# Sequence changes in an antibody Fv directed at an HPt domain

The target is an HPt domain-containing protein from Endozoicomonas.

Target sequence: MLDLTNLQQITDGNRAMLNSLLSEFVRTTDSDLKDLANAVSSQQKDLITRLSHRIKGAASIVGASELAELTGELETKGKQAHPDDSSELLNKIIDCYNDVSKEIDLYK

Starting Fv, numbered sequentially along each chain: VH: EVQLVESGGGLVQPGGSLRLSCAASGFTIKDYAIHWVRQAPGKGLEWVAATSLKRGRTTYADSVKGRFTISADTSKNTAYLQMNSLRAEDTAVYYCARGTTSPSDVLHYWGQGTLVTVSS VL: DIQMTQSPSSLSASVGDRVTITCRASQSIGILLAWYQQKPGKAPKLLIYSFFILGSGVPSRFSGSRSGTDFTLTISSLQPEDFATYYCQQSGSGVTFGQGTKVEIK

All structures and shifts in binding described here are computed, not measured.

## CDR-L1, CDR-L2 and the heavy-chain periphery

After the light-chain (L:) changes L:I29E, L:F51L and L:F52N, predicted binding deteriorates sharply. In the parent sequence, L:F51 rests against target D30 and L:F52 against L33 and K34, while L:I29 grazes N98 and K102 (target residues carry no prefix). The variant cannot be placed reliably. Lost aromatic packing is a plausible cause, but so is the new charge.

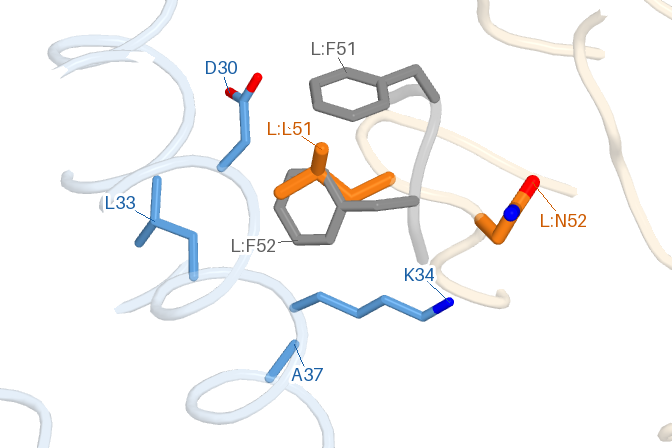
L:F51L and L:F52N, with old side chains gray and new ones orange, beside target D30, L33, K34 and A37 in blue. Each close-up shows one of several predicted models, with close polar atoms joined by dashes; the text goes by what most predictions agree on, which may be fewer bonds.

With the heavy-chain (H:) changes H:T58I and H:H108E, modelled binding improves. Neither position touches the target steadily before or after, so the contacts do not explain the gain. Both changes enter the parent sequence.

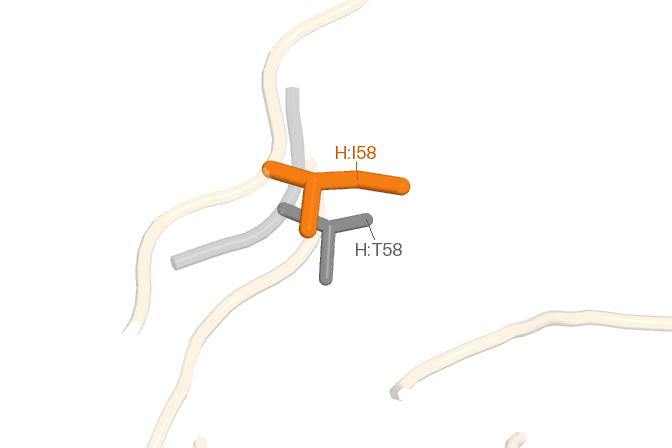
H:T58I, with no target residue close enough to draw.

## The light-chain loops around target I94 and K102

The variant with L:S50N and L:G92D is predicted to bind better. L:G92 in CDR-L3 only brushes K102, whereas aspartate forms a salt bridge with it; L:N50, like the serine, just reaches I94. Elsewhere, L:R66 gains packing against D30 and L:I31 loses its packing against I94. The charge pair is the likeliest explanation, although it is not tested alone. Both changes are carried forward.

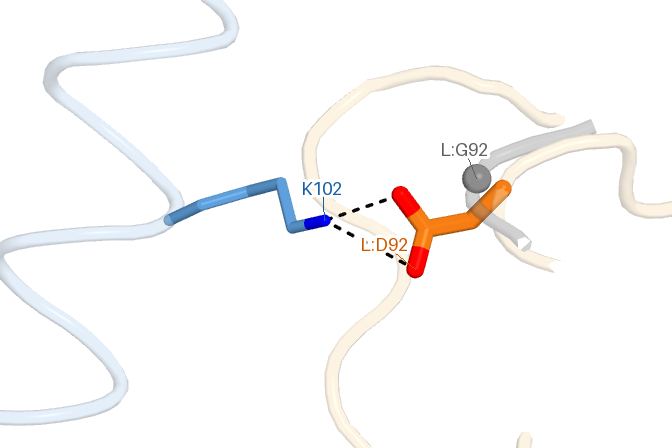
L:G92D beside target K102.

The L:S28N and L:D92I variant is expected to bind far less avidly than the parent sequence. In the parent, L:S28 hydrogen-bonds to D105 and L:D92 pairs with K102. Isoleucine cannot supply that salt bridge, but no reliable pose emerges to show what either change does.

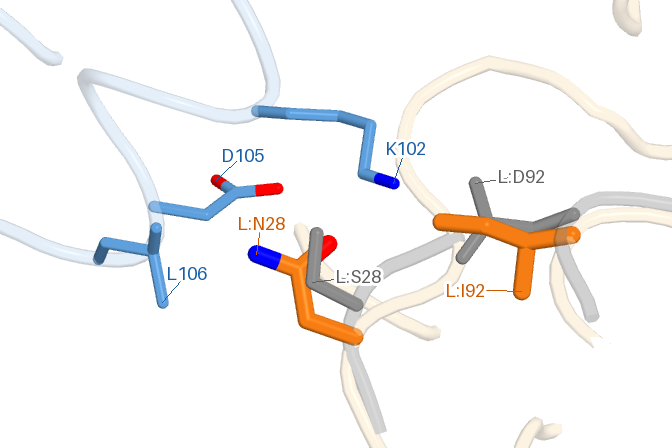
L:D92I and L:S28N, with the variant laid onto the earlier design's pose, beside target K102, D105 and L106.

Computed affinity after L:G55Q and L:V95A stands about level with that of the parent sequence, which is retained. Neither position makes lasting contact with the target in either form, consistent with this tolerance.

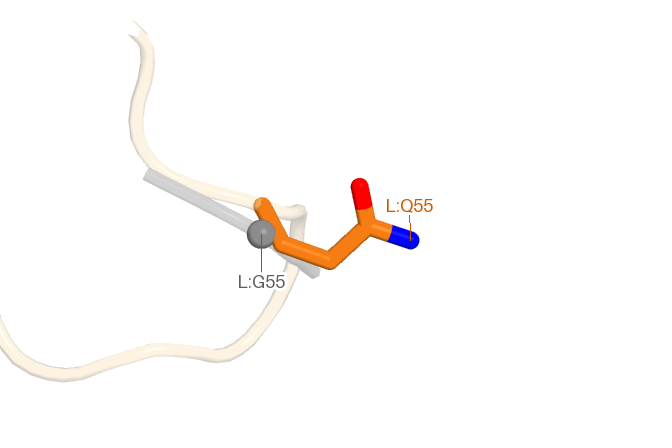
L:G55Q, with no target residue near enough to show.

Predicted binding after L:F52S, L:I53A and L:D92T deteriorates greatly. Serine keeps only a glancing contact with K34 where phenylalanine covered L33 and K34, and L:A53 loses a faint contact with I94. L:T92 lies against K102 and hydrogen-bonds to N98, but forms no salt bridge. L:R66 also loses its D30 packing and its hydrogen bond to Y97. The new contacts, including a backbone hydrogen bond from L:L32 to N98, apparently cannot compensate.

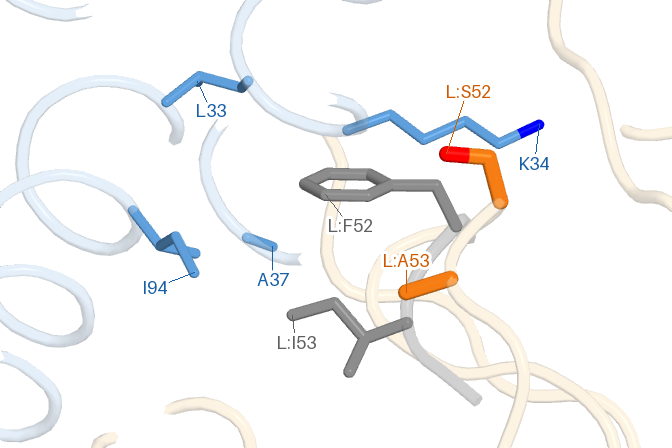
L:F52S and L:I53A beside target L33, K34, A37 and I94.

## CDR-H3 and the light chain around target D95 and N98

In the case of H:I34M, H:P103R and H:S104P, modelled binding improves. H:P103 merely rests against D95, whereas the long, positively charged arginine forms a salt bridge with it. The other two positions make no steady contact before or after. The salt bridge is the visible candidate, though effects on loop shape cannot be excluded. All three changes join the parent sequence.

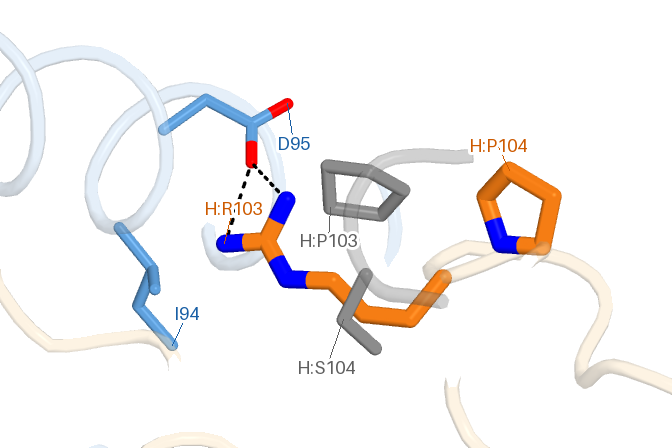
H:P103R and H:S104P, with the old binder laid onto the new pose, beside target I94 and D95.

The variant with L:G30F and L:F52Y is predicted to bind much worse. The pose changes: L:G30 skims N98, S101, K102 and D105, but L:F30 lies against L33, K34 and I94. L:Y52 leaves the L33 and K34 patch to pack against N98 and hydrogen-bond to the D95 backbone. The original pose may lack room for a ring in place of glycine.

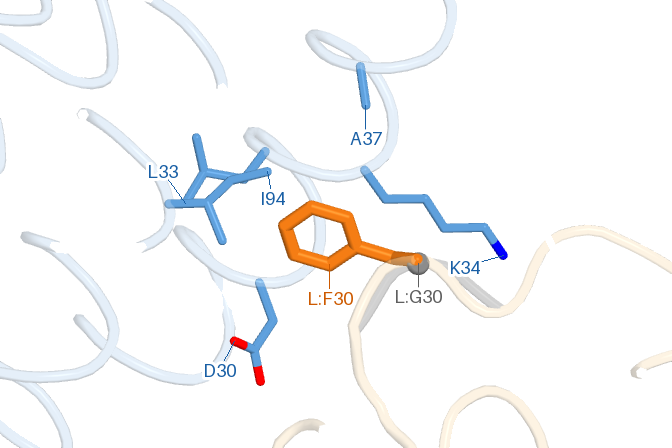
L:G30F, with the old binder laid onto the new pose, beside target D30, L33, K34, A37 and I94.

The H:S102T and L:I31L variant is expected to bind much as the parent sequence does. Threonine turns a light touch on N91 into packing. Leucine preserves the packing against Y97 and N98 and the backbone hydrogen bond to N98, and also reaches I94. The added contact brings no evident benefit, and neither change is kept.

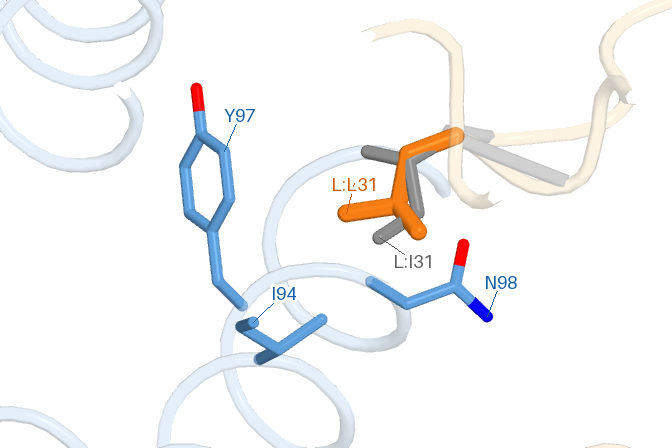
L:I31L beside target I94, Y97 and N98.

Computed affinity after L:S28R and L:I31P stands far below that of the parent sequence. Despite its complementary charge, arginine scarcely reaches D105, and the serine's hydrogen bond is lost. Proline, which lacks a backbone NH, still lies against N98 but loses the hydrogen bond to it and the Y97 packing. The disturbance seems to spread: L:R66 loses its D30 packing and Y97 hydrogen bond, and L:D92 its salt bridge.

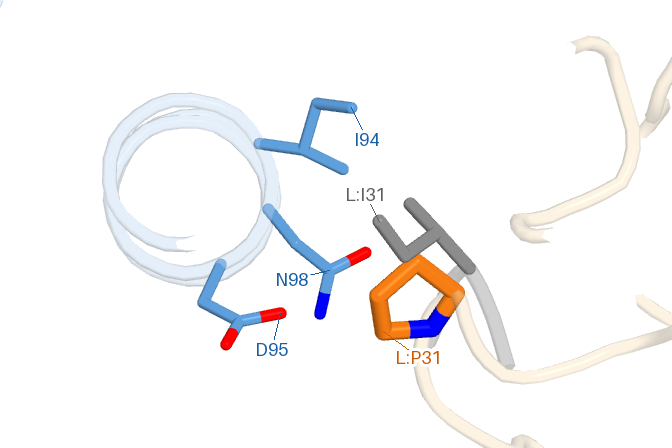
L:I31P, with the old binder laid onto the new pose, beside target I94, D95 and N98.

## Packing and charge pairs across the target helices

After H:S102G, L:F51Q and L:D92L, predicted binding deteriorates severely. Glycine gives up a marginal contact with N91, glutamine exchanges aromatic packing against D30 for a hydrogen bond, and leucine touches K102 without the salt bridge. Staying in contact thus seems insufficient when the chemistry changes, though the individual costs cannot be separated.

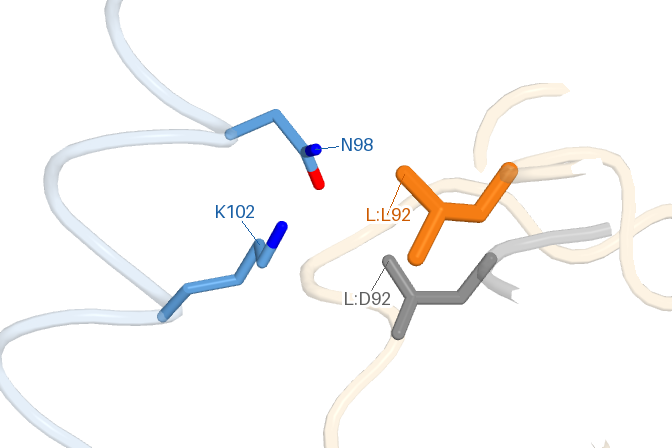
L:D92L beside target N98 and K102.

With L:L32A and the reversion L:N50S, modelled binding suffers. The short alanine hardly reaches N98, against which leucine packs, while L:S50 still only grazes I94. H:R103 gains a hydrogen bond to N91 and L:I31 regains I94 packing. Reduced cover of N98 may outweigh these gains, although the reversion could also contribute.

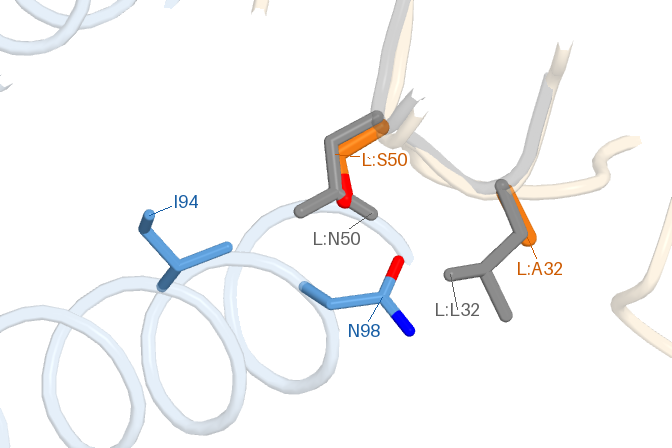
L:L32A and L:N50S beside target I94 and N98.

The variant with L:L32Y and L:D92Y is predicted to bind far worse. Bulky rings replace the leucine on N98 and the aspartate paired with K102, and no dependable pose is found. Crowding and loss of the charge are both possible causes.

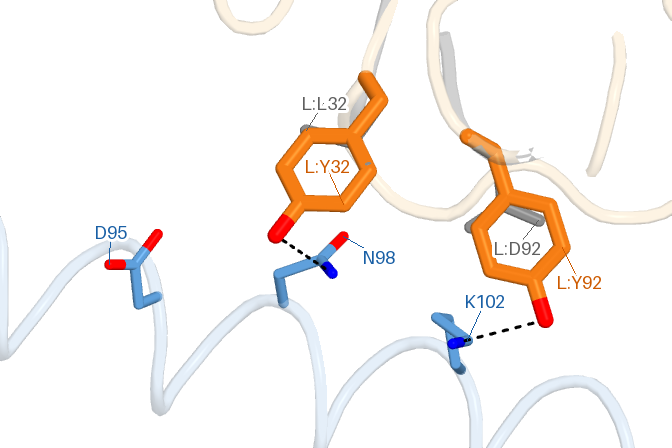
L:L32Y and L:D92Y beside target D95, N98 and K102.

The L:I29E and L:N50W variant is expected to bind much less avidly than the parent sequence. Tryptophan extends a faint I94 contact into packing against L90 and I94. L:I31 gains I94 and L:I53 gains K34 and A37, while L:R66 loses its D30 packing. L:E29, like isoleucine, only brushes N98 and K102. These contacts explain the outcome poorly; one possibility is that glutamate removes a hydrophobic support of CDR-L1.

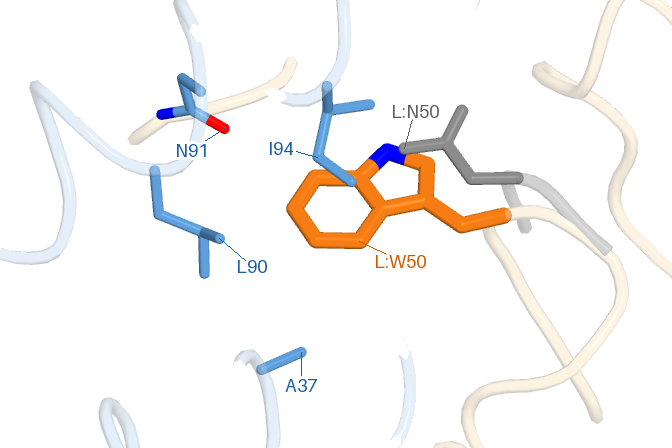
L:N50W beside target A37, L90, N91 and I94.

Computed affinity after H:R103Y, L:G30E and L:I31D stands far below that of the parent sequence. Tyrosine cannot keep the salt bridge with D95, and acids replace both the glycine near D105 and the isoleucine against Y97 and N98. Charge repulsion and lost packing may contribute, but the pose is too uncertain to tell.

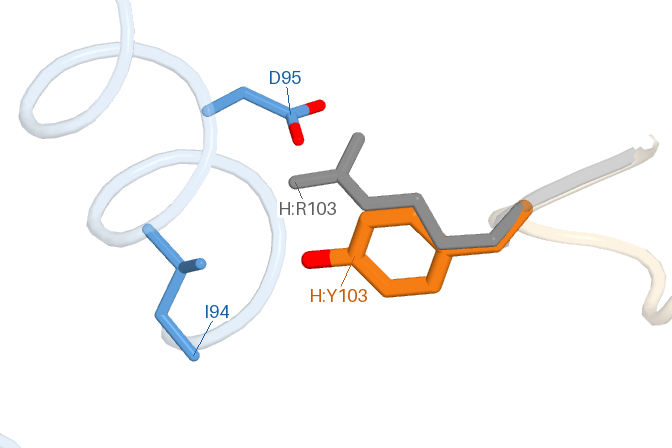
H:R103Y, with the variant laid onto the earlier design's pose, beside target I94 and D95.

Predicted binding after L:S28N and L:G30N deteriorates sharply. L:N28 keeps the hydrogen bond to D105 but not the packing. Where glycine only skims the helix, L:N30 hydrogen-bonds to N98 and S101 and presses against both and K102. However, L:L32 loses its N98 packing and L:D92 its salt bridge, suggesting that the new side chain displaces more valuable contacts.

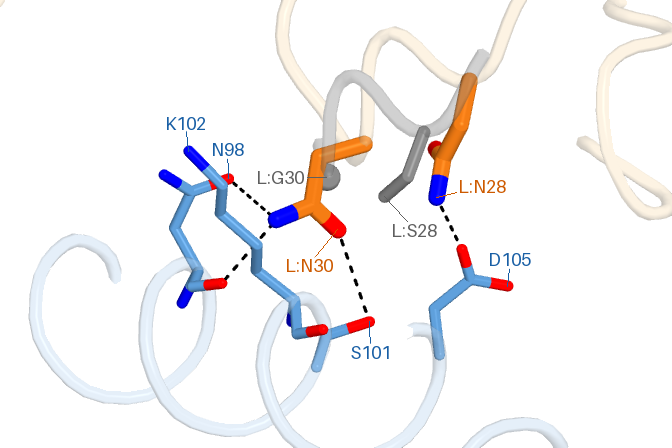
L:G30N and L:S28N beside target N98, S101, K102 and D105.

## The interface as a whole

The best design carries H:I34M, H:T58I, H:P103R, H:S104P, H:H108E, L:S50N and L:G92D. It is predicted to bind far better than the starting Fv, and its interface is modelled with confidence.

Final sequence: VH: EVQLVESGGGLVQPGGSLRLSCAASGFTIKDYAMHWVRQAPGKGLEWVAATSLKRGRITYADSVKGRFTISADTSKNTAYLQMNSLRAEDTAVYYCARGTTSRPDVLEYWGQGTLVTVSS VL: DIQMTQSPSSLSASVGDRVTITCRASQSIGILLAWYQQKPGKAPKLLIYNFFILGSGVPSRFSGSRSGTDFTLTISSLQPEDFATYYCQQSDSGVTFGQGTKVEIK

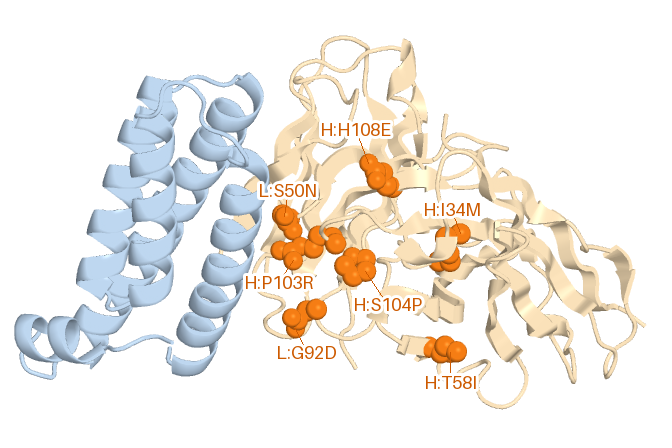
The whole final complex, with the target pale blue, the binder pale orange and side chains that differ from the start as orange spheres.

The predictions favor opposite charges facing the target's helices: H:R103 at D95, L:D92 at K102 and L:R66 at D30. This last, a framework residue that is never varied, also hydrogen-bonds to Y97 and S101. For packing, they favor L:F51 against D30, L:F52 against L33 and K34, and L:L32 against N98. L:I31 calls for an aliphatic side chain, with leucine tolerated, and a backbone able to hydrogen-bond to N98. Small residues appear to suit L:S28, which hydrogen-bonds to D105, and L:G30.

The predictions disfavor removing these charges or phenylalanines, enlarging L:S28 or L:G30, placing acids at L:I29 through L:I31, or putting proline at L:I31. Because every variant combines changes, these preferences remain inferences. Added contacts appear to be a poor trade when they disturb the existing salt bridges and packing.